Designing a minibinder for a bacterial DUF1993 protein

A phenylalanine sits in a surface loop of the target, a bacterial DUF1993 domain-containing protein, offering an oily ring among charged neighbors. That loop, with nearby helices and strands, forms the site for a 67-residue minibinder.

Target sequence: MTVSLHAMSVPFYAAMLNNLGKVLTKAEAWAADRKIDPAILLNDRLAPDMFTLKRQVQIATDHAKGAAARLGGVDLPSFPDTEETFAELQGRIAKVRDFIQSVPEAGFEGAEDRPITIKVGPQEMTFSGVQYLQGYSVPNFYFHMTAAYAILRHNGVPLGKADFFGRG

Starting binder sequence: RVDNFSPEVREYVRAAYLDFLDASAQAGEPTPGAIREFVETAKRIARYYGGLDIDDLTFEELEALLR

The two are predicted to dock like this:
Amino acid sequence: MTVSLHAMSVPFYAAMLNNLGKVLTKAEAWAADRKIDPAILLNDRLAPDMFTLKRQVQIATDHAKGAAARLGGVDLPSFPDTEETFAELQGRIAKVRDFIQSVPEAGFEGAEDRPITIKVGPQEMTFSGVQYLQGYSVPNFYFHMTAAYAILRHNGVPLGKADFFGRG
Amino acid sequence: RVDNFSPEVREYVRAAYLDFLDASAQAGEPTPGAIREFVETAKRIARYYGGLDIDDLTFEELEALLR
């Protein structure tokens, strides 16, 4: 049995997106219980120069979305960054999860060696499919997921590592 | 004024600029909203790490600084 880039990406991203949703549900319930305005959490950041909770979630979902589209050889859908509530962020998570699971597995054939180009301003970065997934997409996804977790934990939401992995 | 940015402030601004470019690459092209978000981030950096209050900072000034 060979392991495809689909098997190494989509099921893991889908599982971790579910975990992110659970973390956000716990955070929203915690805030409601303490009569804390949810916007305070959504707009908080760990440092003046770091993205807000809301943006961390959006960017994390973008990396899952981008991986499925690029490795699966389909057009990258545009999901505008318009969320202002926990419910809207949950909707984005669900929409991204549904999208990545909808990408046909057959489209991932040959992706391991397929050049993937990411345009960042005037610069282009080109990866093999393996380099893109393991060296760019996965690290970025977890970076922003961890930042989202950390913003919430820093605020006092009772989260631990088990919550991050969906076992809480 | 960007001329008064210390090396430390400039380093933070450069890192934020690269983050802005990376995030924009994931969503497509930079939007006016993303550009404003970066400029506001640079203002926060200047204020909190540099002690500089620059309300009229522009994206064009920041790009020129980071060139």

All structures and outcomes here are computed, and none has been confirmed by experiment.

At the start, the binder's first helix lies against target Phe51, Ile59, His63, Val120 and Tyr136. Its second helix meets target Arg55 and the loop bearing Pro48, Asp49 and Phe51. Each step makes one mutation in the binder and is compared with the best design so far.

1. What does Tyr49Arg do in the binder's second helix? It is predicted to be harmful. The tyrosine rests against target Pro48, whereas arginine only grazes target Asp49. Aromatic rings pair well with proline, and an opposite charge near the aspartate seems a poor substitute.

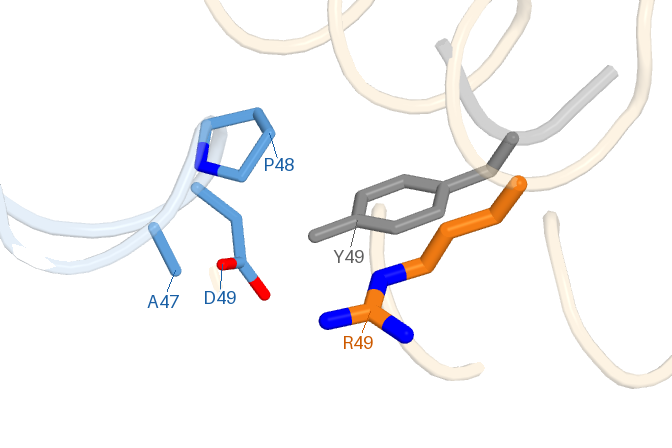
Tyr49Arg near target Pro48 and Asp49, with the old side chain gray, the new one orange and target residues blue. The close-ups each come from a single predicted structure, whose polar contacts are dashed; only those that persist from model to model count as bonds in the text.

2. How does Glu37Trp fare in the same helix? The design is far less likely to bind, by the model. Glutamate lies against target Phe51 and Arg55 and forms a salt bridge with the latter. Tryptophan yields no reliable placement of the binder, so its bulk and missing charge are only suspected causes.

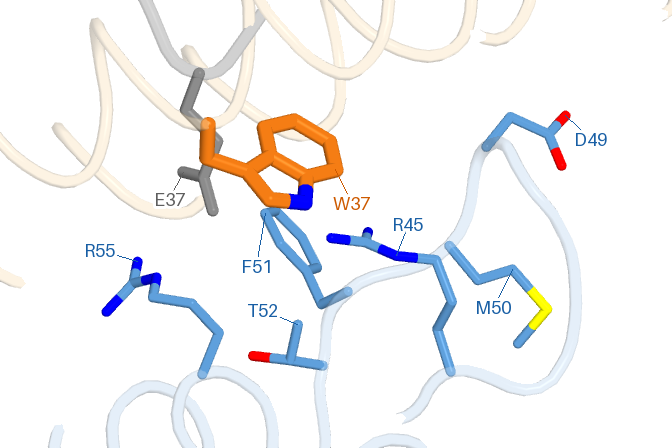
Glu37Trp with target Arg45, Phe51, Thr52 and Arg55.

3. What about Thr41Asp, one turn along? This mutation is predicted to be harmful. Threonine's contact with target Asp49 gives way to a salt bridge with target Arg45, while binder Glu37 stops packing against target Phe51 and Arg55. The new charge pair apparently does not repay the lost packing.

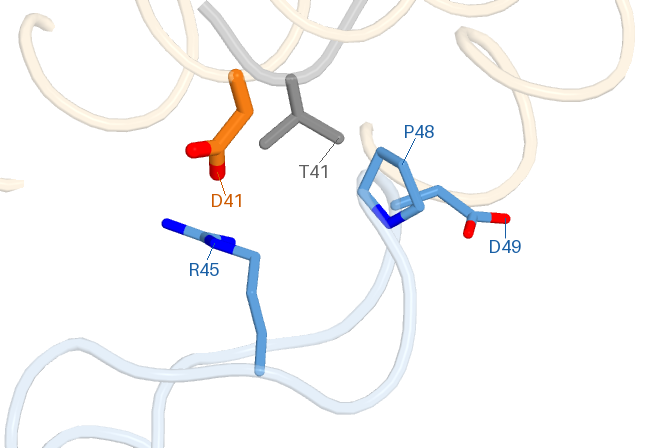
Thr41Asp beside target Arg45, Pro48 and Asp49.

4. What happens with a small polar side chain, in Glu37Ser? By the model, binding becomes less likely. Serine still touches target Arg55 but gives up the salt bridge and the contact with target Phe51. New hydrogen bonds from the first helix to target Arg70 do not appear to compensate.

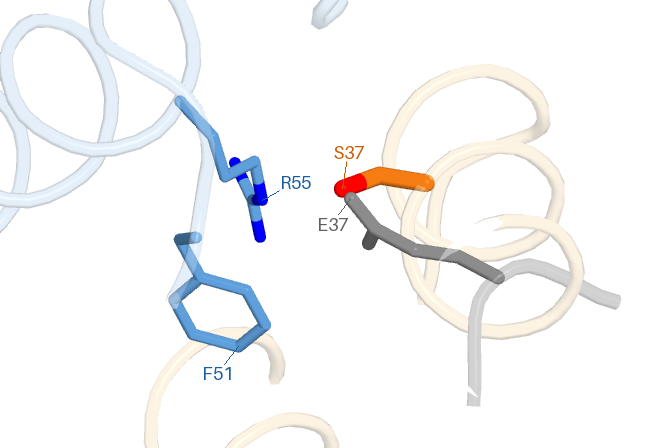
Glu37Ser with target Phe51 and Arg55.

5. How does Glu37Tyr compare? It is predicted to be very harmful. No trustworthy arrangement of the complex emerges, so tyrosine's contacts are unknown. A rigid, neutral ring may be unable to follow glutamate's path along target Phe51 and Arg55.

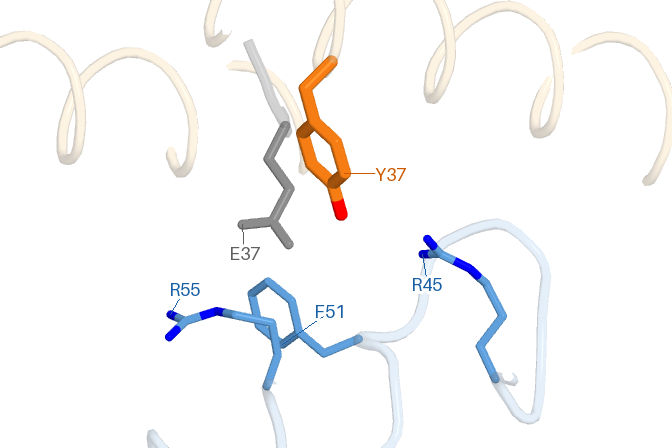
Glu37Tyr near target Arg45, Phe51 and Arg55.

6. What if Glu37Asp keeps the charge on a shorter side chain? The design is less likely to bind, by the model. Aspartate forms a salt bridge with target Arg45 and stays against Arg55, but no longer reaches Phe51. This suggests that negative charge alone is not enough and that length matters.

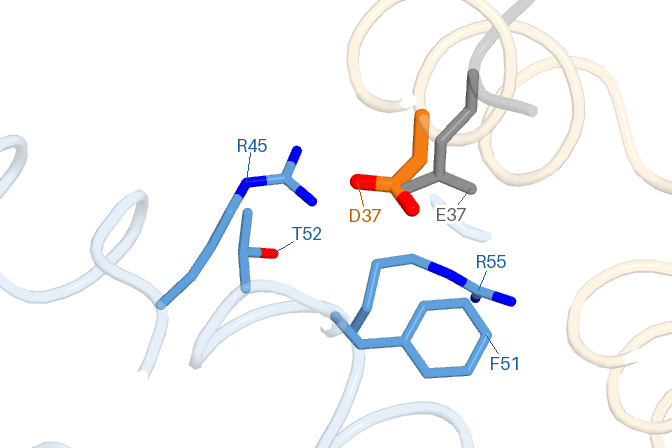
Glu37Asp among target Arg45, Phe51, Thr52 and Arg55.

7. What follows from Arg44Ser, farther along the second helix? It is predicted to be helpful and becomes part of the best design so far. The arginine sits close to target Arg45, positive against positive. Serine keeps the hydrogen bond to the backbone of target Pro48 without that repulsion, which probably explains the gain. Elsewhere, binder Gln26 trades its hydrogen bond with target Tyr136 for bonds to Arg70 and Tyr132, and binder Glu37 loses its salt bridge to target Arg55, so that particular pairing looks dispensable.

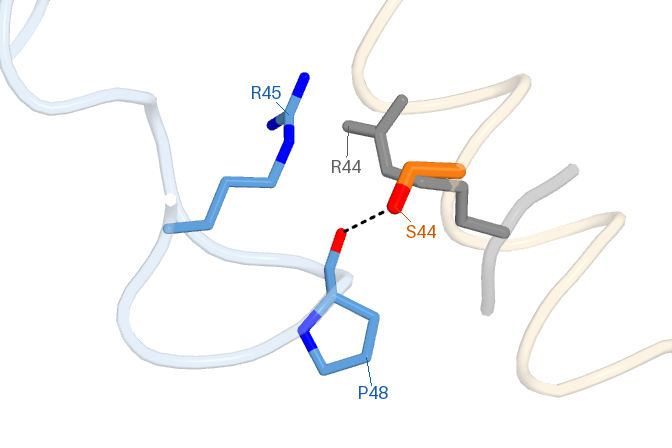
Arg44Ser beside target Arg45 and Pro48.

8. Does removing a hydroxyl with Tyr12Phe matter in the first helix? The mutation is predicted to be harmless, but brings no gain and is not kept. Either ring leans on target Asp49, so the hydroxyl seems to add little.

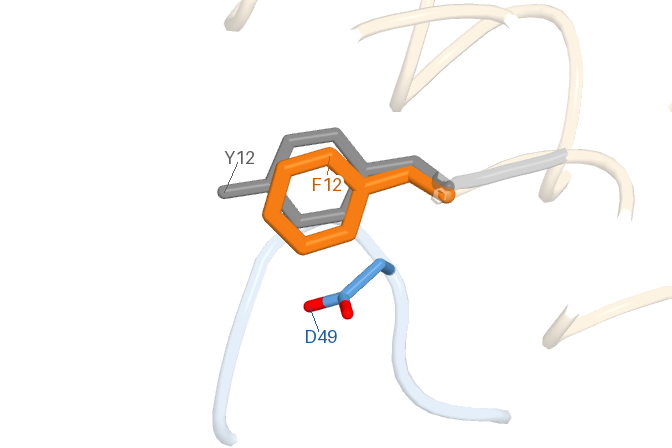
Tyr12Phe next to target Asp49.

9. What does Ala16Ile do, a turn later? The design is more likely to bind, by the model, and isoleucine is carried forward alongside Ser44. Alanine hardly reaches target Asp49 and Phe51, while isoleucine settles against the Phe51 ring. Covering that nonpolar surface plausibly outweighs a lost contact between binder Leu21 and target Gly121.

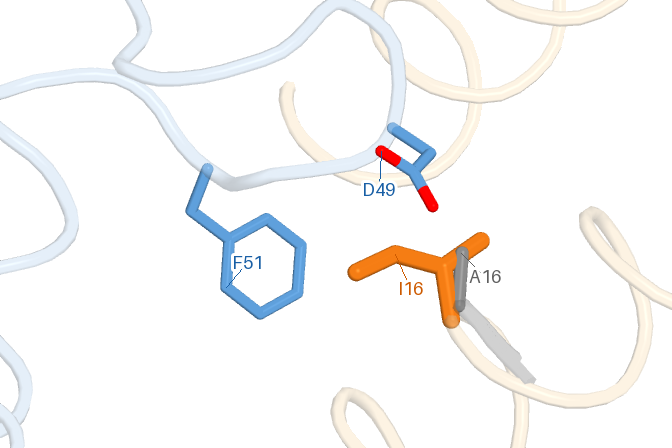
Ala16Ile with target Asp49 and Phe51.

10. How does Thr31Ala fare in the loop between these helices? It is predicted to be harmful. Alanine still touches target Asp81 but lacks the hydroxyl through which threonine hydrogen-bonds to it. Binder Gln26 also loses bonds to target Asp62, Arg70 and Tyr132 while regaining one to Tyr136, which may add to the cost.

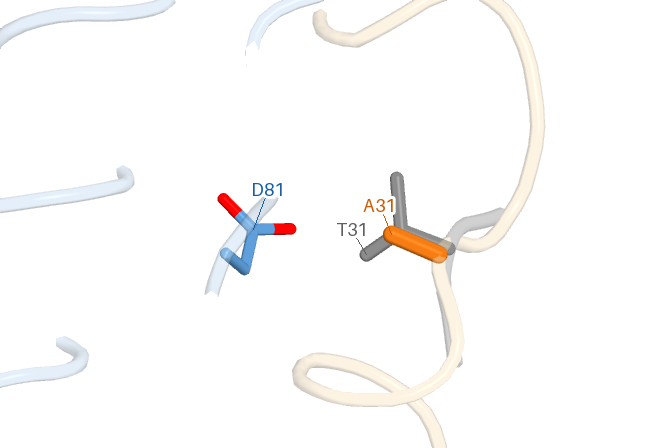
Thr31Ala beside target Asp81.

11. Does Ile54Leu, in a later loop, make a difference? The predicted effect is neutral, and isoleucine stays. Neither side chain has a lasting contact with the target, so there is little for this swap to change.

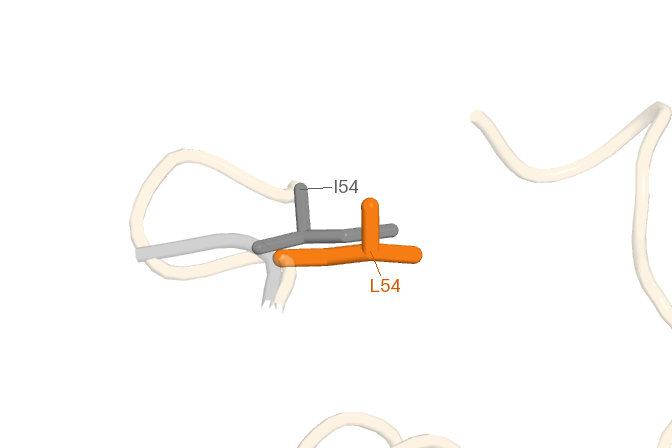
Ile54Leu, with no target residue near enough to be drawn.

12. What if Ile16Val trims a carbon from the first helix? By the model, the design is about as likely to bind, and isoleucine is retained. Valine preserves the contact with target Phe51 and also meets Asp49, so either branched nonpolar side chain seems adequate.

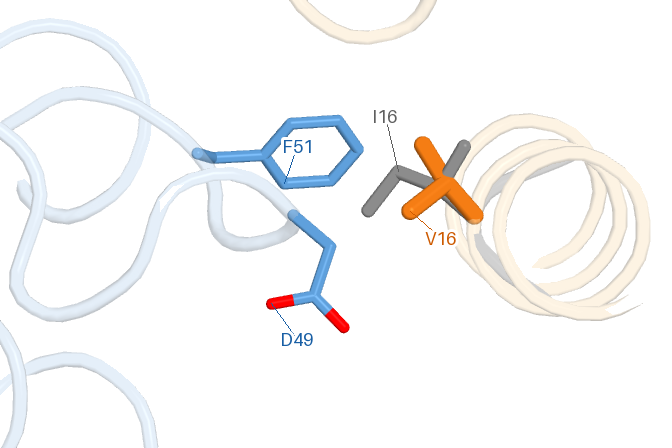
Ile16Val near target Asp49 and Phe51.

13. What about Thr31Ser, back in the connecting loop? It is predicted to be harmless, though it is not adopted. Like threonine, serine touches target Asp81 and hydrogen-bonds to it. Set beside the alanine result, this points to the hydroxyl as the useful part.

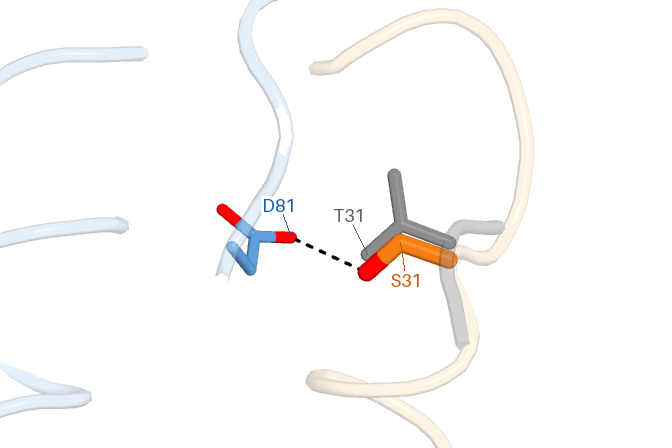
Thr31Ser next to target Asp81.

14. How does Glu37Asp behave now that Ser44 and Ile16 are present? Again it is predicted to be harmful. Glutamate by now has a salt bridge to target Arg45, hydrogen bonds to the side chain and backbone of Thr52, and packing against Phe51, Thr52 and Arg55. Aspartate retains only the Arg55 contact, presumably because it is too short to span this network.

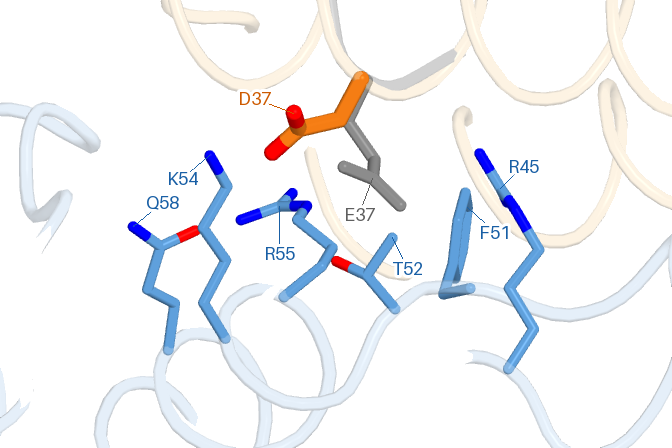
Glu37Asp with target Arg45, Phe51, Thr52, Lys54, Arg55 and Gln58.

15. What does Phe20Leu do in the first helix? It leaves the design less likely to bind, by the model. Both side chains merely brush target Phe51, so their own contacts do not explain the result. Binder Ala25, Gln26 and Ala27 lose contacts with target Val120, Arg70 and Asp62, respectively, hinting at a shift in how the helix sits.

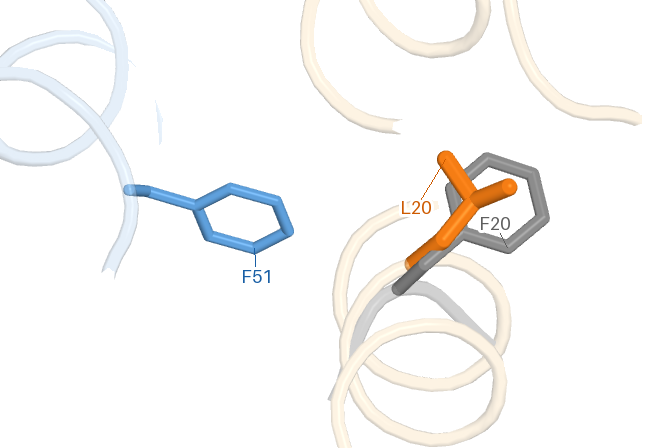
Phe20Leu near target Phe51.

16. What happens when Ile16Phe introduces a ring? The mutation is predicted to be harmful. Phenylalanine keeps target Phe51 and adds Asp49, just as valine does, but binder Gln26 loses its bonds to target Asp62 and Arg70 and turns to Tyr136. The larger ring may nudge the first helix out of position.

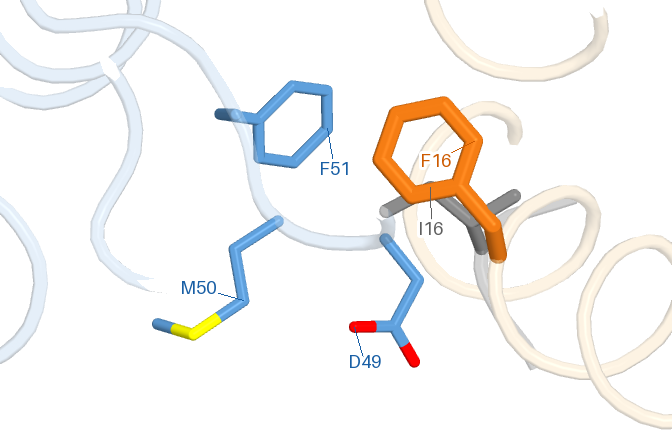
Ile16Phe with target Asp49, Met50 and Phe51.

17. How does Asp19Ala fare, one turn along? The design is far less likely to bind, by the model. Aspartate lies against target Phe51, and with alanine the binder finds no dependable position. That contact alone does not readily explain so large an effect.

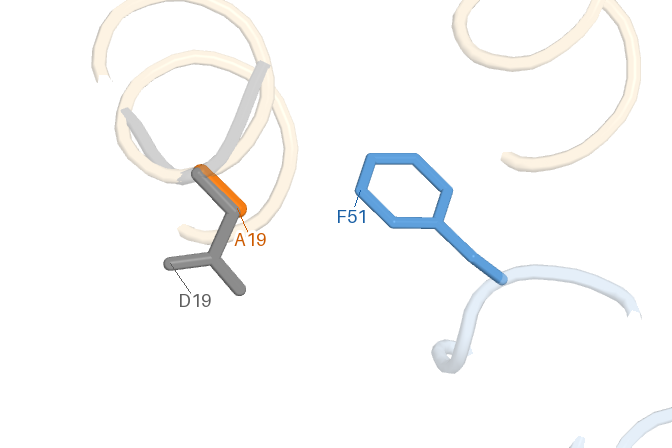
Asp19Ala near target Phe51, with the variant overlaid on the earlier design's pose.

18. Does adding a hydroxyl with Ala27Ser change anything late in the first helix? It is predicted to be neutral, so alanine remains. Alanine rests on target Asp62, while serine only skims it and its neighbors. Binder Gln26 loses hydrogen bonds but gains one to target Lys65, and binder Leu21 returns to target Gly121, so the changes may cancel.

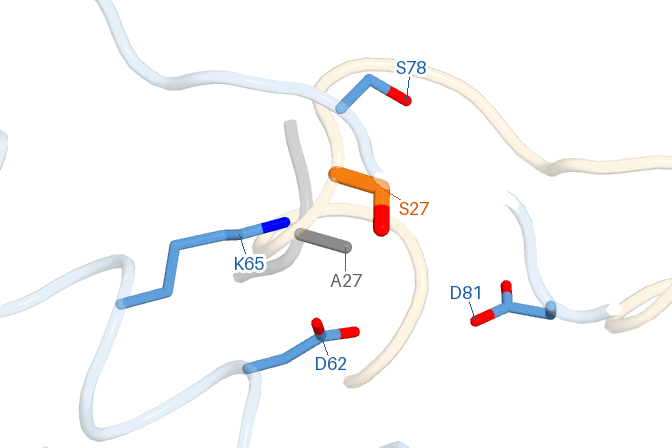
Ala27Ser among target Asp62, Lys65, Ser78 and Asp81.

19. What comes of Ala34Tyr, early in the second helix? It is predicted to be very harmful. Alanine scarcely meets target Arg55 and Asp81. Tyrosine presses against target Arg55, Gln58 and Ile59 and makes hydrogen bonds to Asp62, Asp81 and the Ile59 backbone. Meanwhile, binder Gln26 loses its bonds to target Asp62, Arg70 and Tyr132. The bulky residue seems to win its contacts by disturbing the surrounding interface.

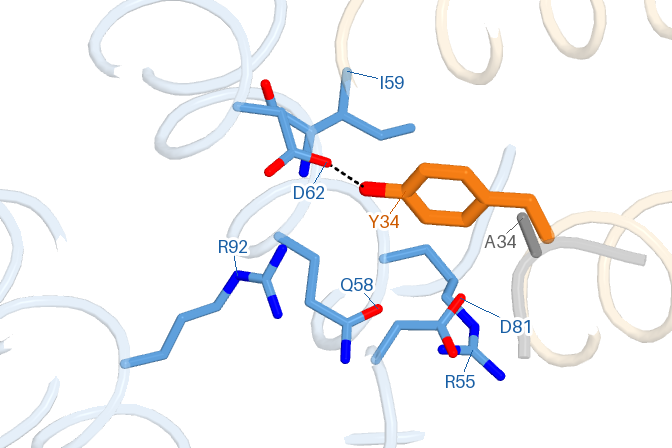
Ala34Tyr with target Arg55, Gln58, Ile59, Asp62 and Asp81.

The best design overall carries Arg44Ser and Ala16Ile. By the model, it is far more likely to bind than the starting design, and its interface is predicted with confidence.

Final binder sequence: RVDNFSPEVREYVRAIYLDFLDASAQAGEPTPGAIREFVETAKSIARYYGGLDIDDLTFEELEALLR

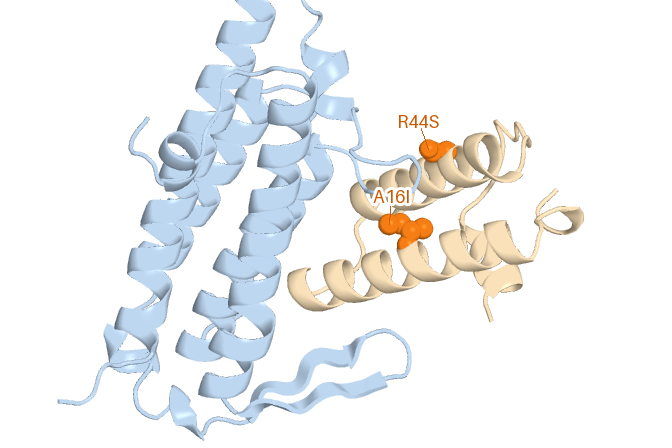
The final complex, with the target pale blue, the binder pale orange and the side chains that differ from the start as orange spheres.

What does this target want from a binder? Around target Phe51, the predictions favor a medium, branched nonpolar side chain at binder position 16, with Asp19 and Phe20 retained. They favor glutamate at binder position 37, long enough to reach target Arg45, Phe51 and Thr52 together. Against target Pro48, they prefer serine to arginine at binder position 44 and tyrosine to arginine at 49, while position 31 does best with a hydroxyl for target Asp81. Binder Gln26, never itself mutated, links target Asp62, Arg70 and Tyr132 in the modelled interface.

The predictions argue against a positive charge beside target Arg45, aspartate in place of binder Thr41, and aromatic bulk at binder positions 16, 34 and 37, even where a ring adds contacts of its own.